Side-chain replacements in a minibinder against an SCP2 domain

The target was an SCP2 domain-containing protein from Actinomycetes.

Target sequence: MSIEMPKVRYLSAEYLAELEKRGPRMPARPGLHVEIQYHIKDVPDGEDIKYYFRIHDGRLTEARLGTLEKSMCSLTMSYKNSVKVTTGELRPLVGLMTGRVRPSGDLARLRSMVPTLETEEFKALSSEVHDMTEY

Starting binder sequence: SELEELREEVKRAVRIFREFFPDGEDDEDDSPEMREVKRLTREYIRNPTEENMIALAEFLRARQ

The predicted pose of the binder on its target:
Amino acid sequence: MSIEMPKVRYLSAEYLAELEKRGPRMPARPGLHVEIQYHIKDVPDGEDIKYYFRIHDGRLTEARLGTLEKSMCSLTMSYKNSVKVTTGELRPLVGLMTGRVRPSGDLARLRSMVPTLETEEFKALSSEVHDMTEY
Amino acid sequence: SELEELREEVKRAVRIFREFFPDGEDDEDDSPEMREVKRLTREYIRNPTEENMIALAEFLRARQ
């Protein structure tokens, strides 16, 4: 029997803190620096949620609520679709092709992160955060 | 027009396809949904008829 972890609400400051905490476990990719702005729309009973990631040498160093003064690229999606992506119901690349995940800015920079998403290290940390998340 | 809206959806899909799938080949791990959207997109790129545009656009709308 595994010990049940305290739950964090999806896209809360606590949720993002759990992601940031695990960033050092991501595979190193020297020279890969990415700043990604997220904009989550159609939030149930709430305002849009904006948060951002900073990635340095392939590892997540910041995951914070707010807006980057200047980001390289951005992803916009509905709250419902963001949940589907996070839970694995909607594969990210399918979301991109169908317009459910809308990219802008430096698309090549977004593409550069795809190999990291395929790694066992990234899948493991994603699963840990997913298991403690209340949607 | 409705037809023009379909054209714009298809143009967006082609742009993303070319950026993220430059080789355009199937991946053995592709889901049936991904395999089908790639097939429809390739068909439209190869032969941009109104029929192929509509087929791709209708597939995209069913997933949104």
């Amino acid at each position: 029997m595994s010990i049940e972890m305290p739950k964090v609400r999806y896209l809360s400051a606590e949720y993002l803190a759990e992601l940031e905490k695990r960033g050092p476990r991501m595979p190193a990719r020297p020279g890969l620096h990415v700043e990604i702005q997220y904009h989550i729309k159609d939030v149930p009973d709430g305002e849009d949620i904006k948060y951002y990631f900073r990635i340095h040498d392939g590892r997540l160093t910041e995951a914070r609520l707010g807006t980057l003064e200047k980001s390289m690229c951005s992803l916009t999606m509905s709250y419902k679709n963001s949940v589907k992506v996070t839970t694995g119901e909607l594969r990210p690349l399918v979301g991109l092709m169908t317009g459910r995940v809308r990219p802008s800015g430096d698309l090549a920079r977004l593409r550069s992160m795809v190999p990291t998403l395929e790694t066992e290290e990234f899948k493991a940390l994603s699963s840990e955060v997913h298991d403690m998340t209340e949607y | 027009s409705e037809l023009e809206e379909l054209r714009e959806e298809v143009k967006r899909a082609v742009r993303i396809f070319r950026e993220f799938f430059p080789d355009g080949e199937d991946d053995e791990d592709d889901s049936p949904e991904m395999r089908e959207v790639k097939r429809l997109t390739r068909e439209y790129i190869r032969n941009p008829t109104e029929e192929n545009m509509i087929a791709l656009a209708e597939f995209l709308r069913a997933r949104q």

All structures and binding effects described here were predicted by computation, and none is an experimental finding.

Mutant 1. Introducing F20D into the binder sharply lowered its predicted affinity for the target. In the starting design, which served as the first template, F20 of helix 1 lay against the target's L96, L110 and R111. With aspartate there, the binder could not be placed reliably on the target. A short, charged side chain was presumably a poor substitute for a ring among leucines, and the change was discarded.

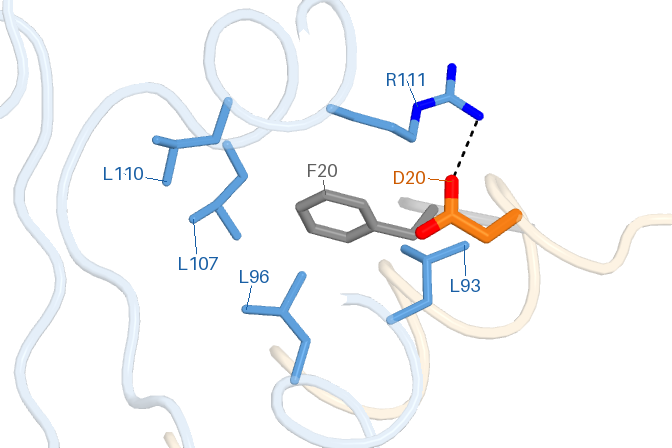
F20D, with the old side chain in gray, the new one in orange and target residues L93, L96, L107, L110 and R111 in blue. These views use one predicted model apiece and draw its polar contacts as dashes; the text follows the consensus of the predictions, so the two can differ.

Mutant 2. According to the structural model, E33I left binding essentially unaffected. E33, in the binder's second helix, had formed a salt bridge with target R100, whereas isoleucine found no lasting partner. The ion pair apparently contributed little, as is common where water competes for the charges. The template kept its glutamate.

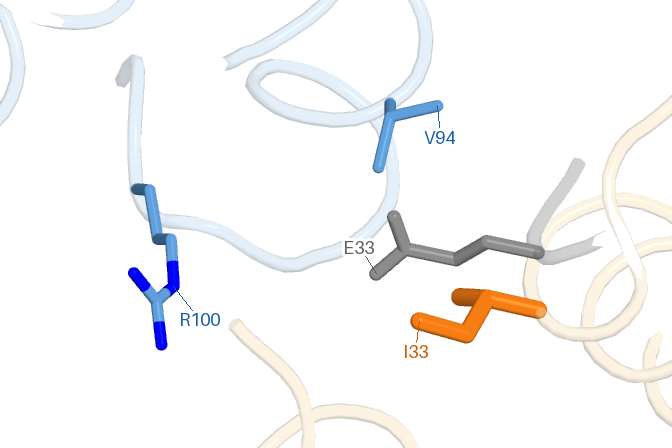
E33I, shown with target residues V94 and R100.

Mutant 3. I16T likely made little difference to complex formation, as modelled. The isoleucine, in helix 1, had rested against target L96, M97 and P103. The smaller, more polar threonine retained L96 and M97 but no longer reached P103, and the binder shifted on the target. The proline contact thus seemed dispensable, although the replacement was not adopted.

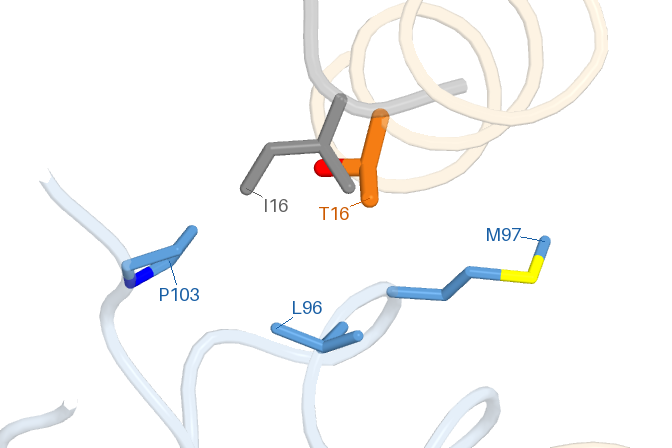
I16T, shown with target residues L96, M97 and P103.

Mutant 4. R18S pushed predicted binding in neither direction to any real extent. This position also belonged to helix 1, but neither arginine nor serine engaged the target consistently, which probably explained why a long, charged side chain could be removed at so little cost. The template was unchanged.

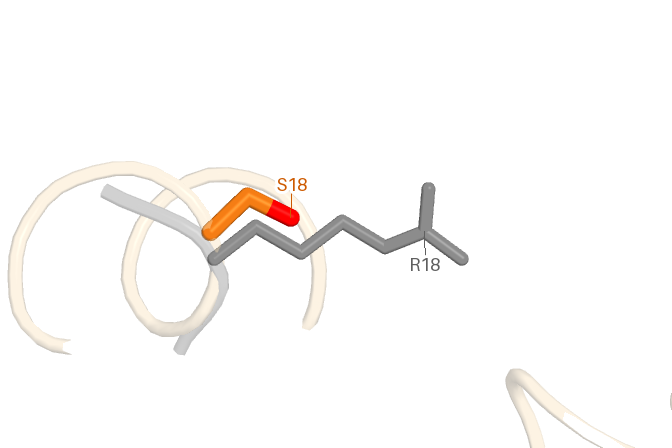
R18S, with no target residue near enough to be drawn.

Mutant 5. After L60E, the binder was predicted to bind more tightly. Both leucine and glutamate at this position in helix 3 leaned against target T98, and the binder's terminal Q64 acquired a hydrogen bond to target R102. A flexible side chain with a polar tip may have suited this partly polar patch better than leucine, while its methylene groups preserved the threonine contact. This mutant became the template.

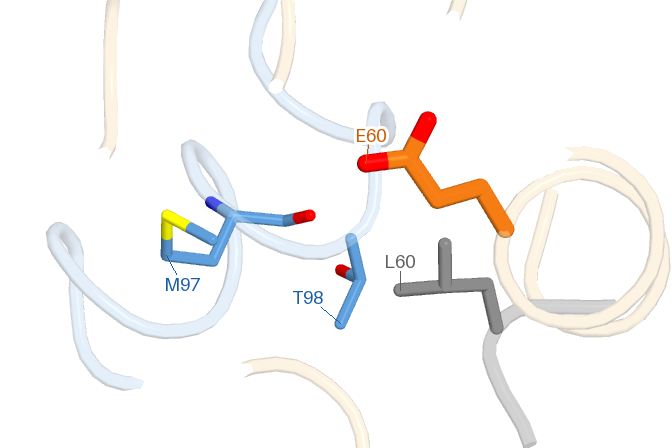
L60E, shown with target residues M97 and T98.

Mutant 6. Under F21L, the computed affinity moved steeply downward. F21, in the loop following the binder's first helix, had spanned target L93 and M97. Leucine reached only M97, and the binder settled into a different pose. Hydrophobicity alone was evidently insufficient, and the broad ring may have helped to fix the binder's orientation. F21 was retained.

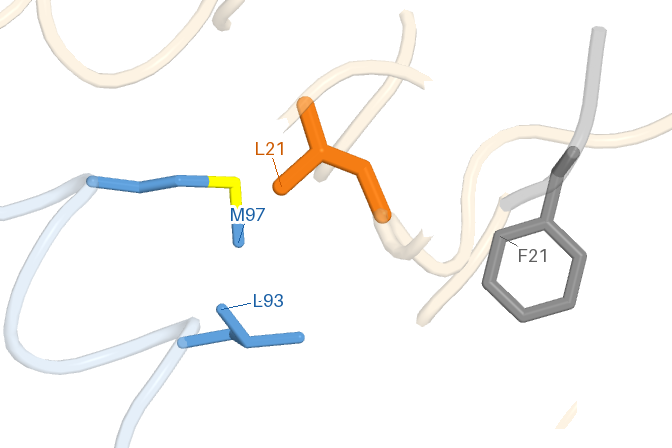
F21L, with the old binder laid onto the new pose and target residues L93 and M97 drawn.

Mutant 7. Introducing R63Q into the binder kept its predicted affinity about level. Near the end of helix 3, glutamine lay against target T98 as arginine had, suggesting that this contact needed no positive charge. Elsewhere, binder E33 lost touch with T98, and the hydrogen bond from Q64 to target R102 disappeared. That so little followed cast doubt on the bond as the source of the gain in mutant 5. The template stayed as it was.

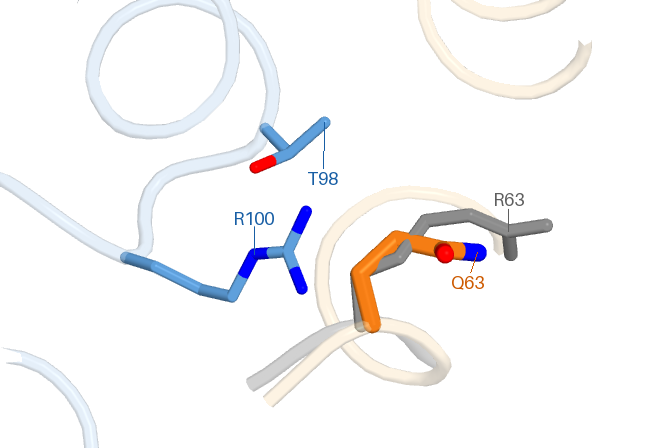
R63Q, shown with target residues T98 and R100.

Mutant 8. According to the structural model, F21D greatly decreased binding. Where the phenyl ring had covered target L93 and M97, aspartate maintained no steady contact. These nonpolar side chains offered a carboxylate nothing in exchange for its hydrating water. Taken with F21L, the result pointed to a need for a large nonpolar surface, and the mutant was set aside.

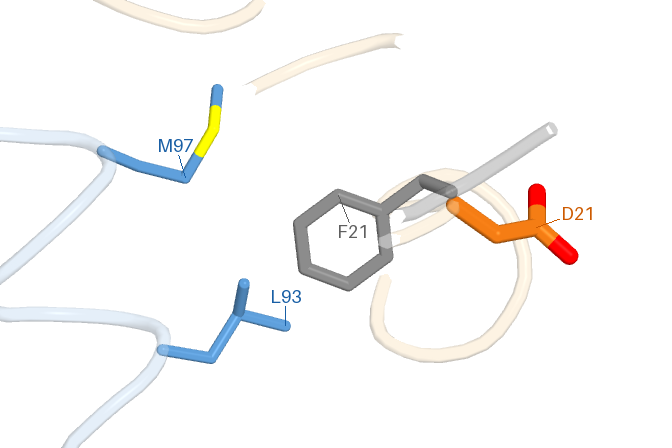
F21D, shown with target residues L93 and M97.

Mutant 9. F20L was predicted to disfavor complex formation, and strongly so. In the current template, the binder's F20 sat among target L93, L96, L110, R111 and V114, and the leucine mutant yielded no dependable bound arrangement. Since leucine preserved the nonpolar character, the loss suggested that the site also required the size and flat shape of the ring. The template kept F20.

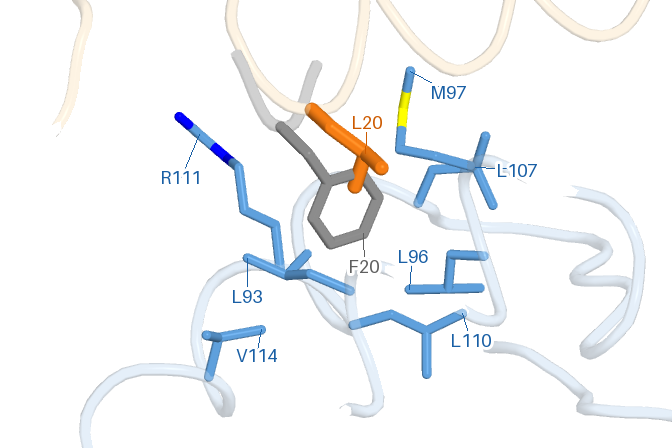
F20L, shown with target residues including L93, L96, L110, R111 and V114.

Mutant 10. Together, F17Y and R63Q pushed predicted binding upward. Tyrosine in helix 1 lay against target M97 just as phenylalanine had, glutamine preserved the contact with target T98, and binder Q64 again lost its hydrogen bond to target R102. Because R63Q alone had been neutral on the same template, the gain probably involved F17Y, either by itself or in concert with R63Q. The contacts did not reveal what the added hydroxyl contributed. Both replacements entered the template.

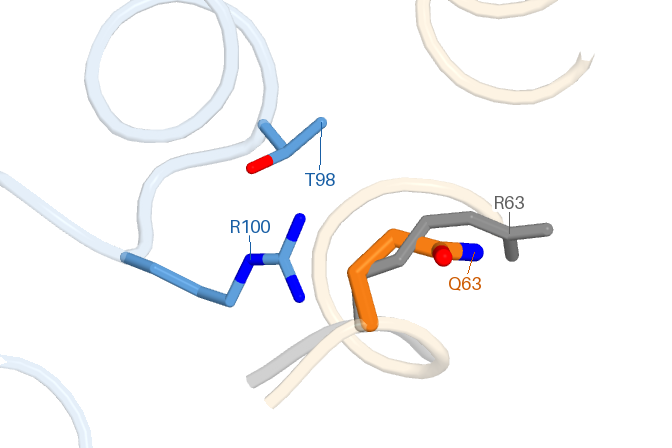
R63Q, one of this mutant's two replacements, shown with target residues T98 and R100.

Mutant 11. After S31R, the binder was expected to bind more loosely. The serine, in the loop leading into helix 2, had only grazed target V94, and arginine instead brushed target E89 without forming a salt bridge. Binder E19 lost its backbone hydrogen bond to target R111, while Q64 exchanged a hydrogen bond to the backbone of target T98 for one to that of G99. The long side chain seemed to unsettle the fit without securing a partner, and it was not kept.

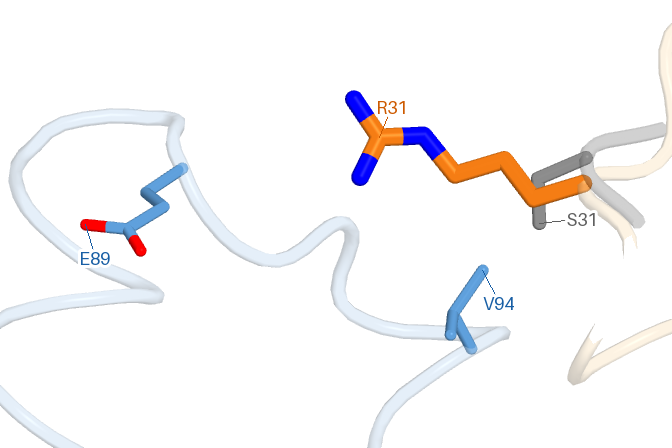
S31R, shown with target residues E89 and V94.

Mutant 12. Under S31P, the modelled affinity moved upward. Proline made a full contact with target V94, which serine had merely skimmed, although binder E33 gave up its own contact with that valine and Q64 lost its hydrogen bond to the target T98 backbone. Unlike arginine, the compact nonpolar ring plausibly matched the valine, and it may also have stiffened the loop. S31P was carried forward.

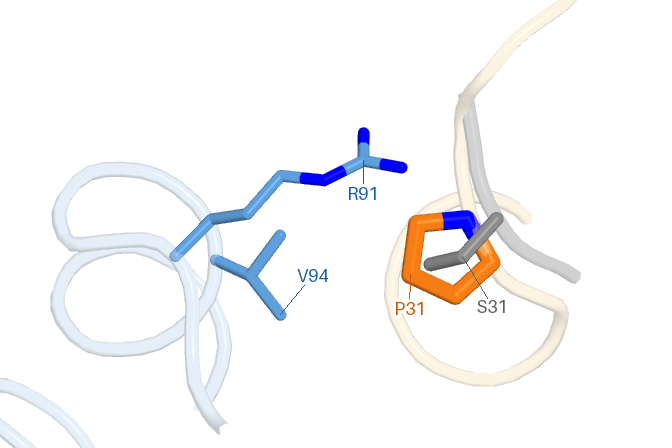
S31P, shown with target residues R91 and V94.

Mutant 13. Introducing M34Q into the binder left its predicted affinity roughly where it was. The methionine, in helix 2, had touched target L93, V94 and M97, and glutamine held on to V94 and M97. Its similar length probably allowed it to cover much of the same surface despite the polar amide. M34 remained in the template.

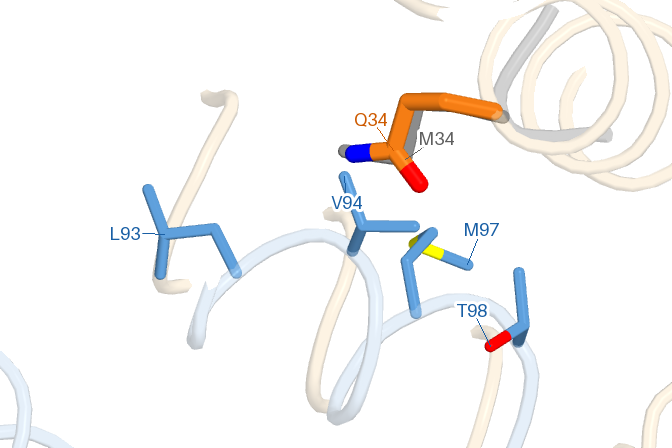
M34Q, shown with target residues L93, V94, M97 and T98.

Mutant 14. According to the structural model, F20W decreased binding by a wide margin. Tryptophan preserved the contacts of F20 with target L93, L96, L110 and R111 and also reached V114, while the neighboring binder residue E19 no longer rested against R111. These contacts hardly explained so large a loss. With smaller and larger residues both faring badly, the site appeared closely matched to phenylalanine, which was retained.

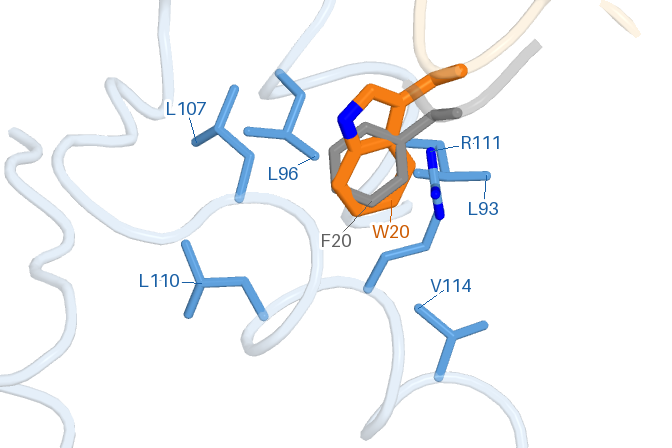
F20W, shown with target residues including L93, L96, L110, R111 and V114.

Mutant 15. E60R likely favored complex formation, as modelled. Arginine kept the glutamate's contact with target T98 and added hydrogen bonds to the backbone of target L96 and M97. Carbonyl groups near the end of a helix often lack partners, and a guanidinium can donate to them whereas a carboxylate cannot. Binder D30 also gained a salt bridge with target R91, and binder R12 and Q64 came to rest against target P103 and G99, respectively. As both charges had outperformed leucine, the position seemed to prefer a polar tip, especially a donor. This mutant became the template.

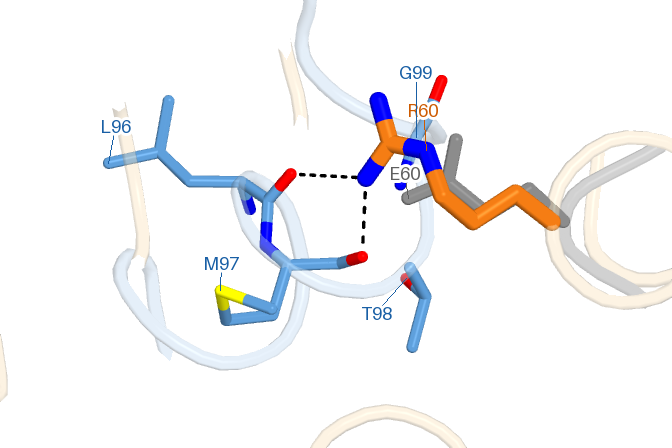
E60R, shown with target residues L96, M97, T98 and G99.

Mutant 16. T41W pushed predicted binding far downward. The threonine, in helix 2, had lain just within reach of target M97, yet the much larger tryptophan made no persistent contact with the target. Binder Y17 gained a hydrogen bond to the M97 backbone, but R12 parted from target R102 and P103, and I16 from target L96. The added bulk may have displaced helix 1 from its seat. The replacement was dropped.

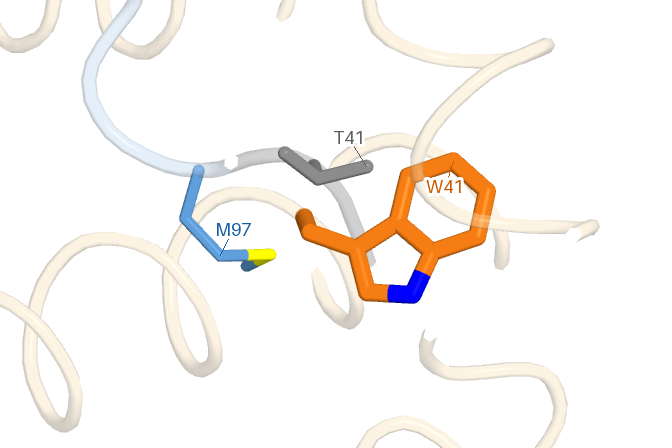
T41W, shown with target residue M97.

Mutant 17. After D29P, the binder was predicted to bind more loosely. D29, in the loop between the first two helices, had formed a backbone hydrogen bond with target R91. Proline made only glancing contact with that arginine, and a new contact between binder V37 and target T98 did not compensate. The ring may have forced the backbone out of its bonding geometry, and it also removed a negative charge near R91. The template kept D29.

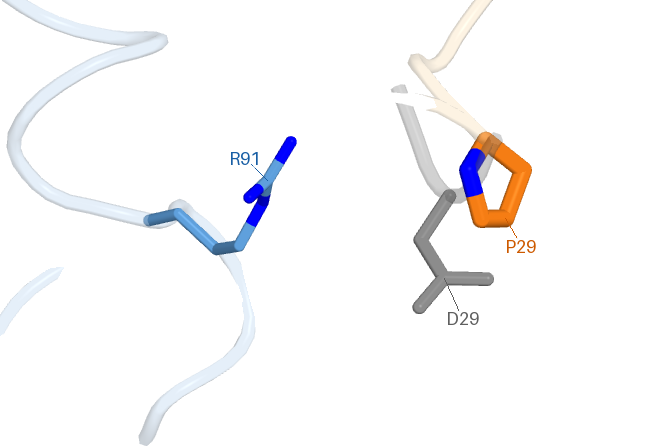
D29P, shown with target residue R91.

The best design was therefore mutant 15, which differed from the start by F17Y, S31P, L60R and R63Q. It was predicted to bind far better than the starting binder, and its interface was modelled with confidence.

Final binder sequence: SELEELREEVKRAVRIYREFFPDGEDDEDDPPEMREVKRLTREYIRNPTEENMIALAEFRRAQQ

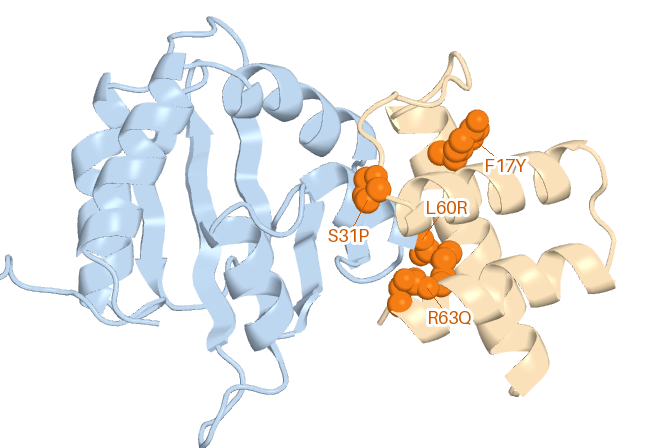
The final complex, with the target in pale blue, the binder in pale orange and the side chains that differ from the start as orange spheres.

Above all, the predictions favored phenylalanine at binder positions 20 and 21, the first among target L93, L96, L110, R111 and V114, and the second across L93 and M97. Around this pair, binder I16, Y17, M34 and V37 gathered on target M97. Tyrosine was preferred at 17, though tested only alongside Q63, while positions 16 and 34 tolerated threonine and glutamine.

At the margins, the predictions favored a compact proline at binder position 31 against target V94, aspartate at 29 beside target R91, and a long hydrogen-bond donor at 60 for the backbone of target L96 and M97. The salt bridge from binder E33 to target R100 appeared optional, as did the charges at 18 and 63. The changes to avoid, by the same predictions, were leucine or aspartate in place of either phenylalanine, tryptophan at 20 or 41, arginine at 31 and proline at 29.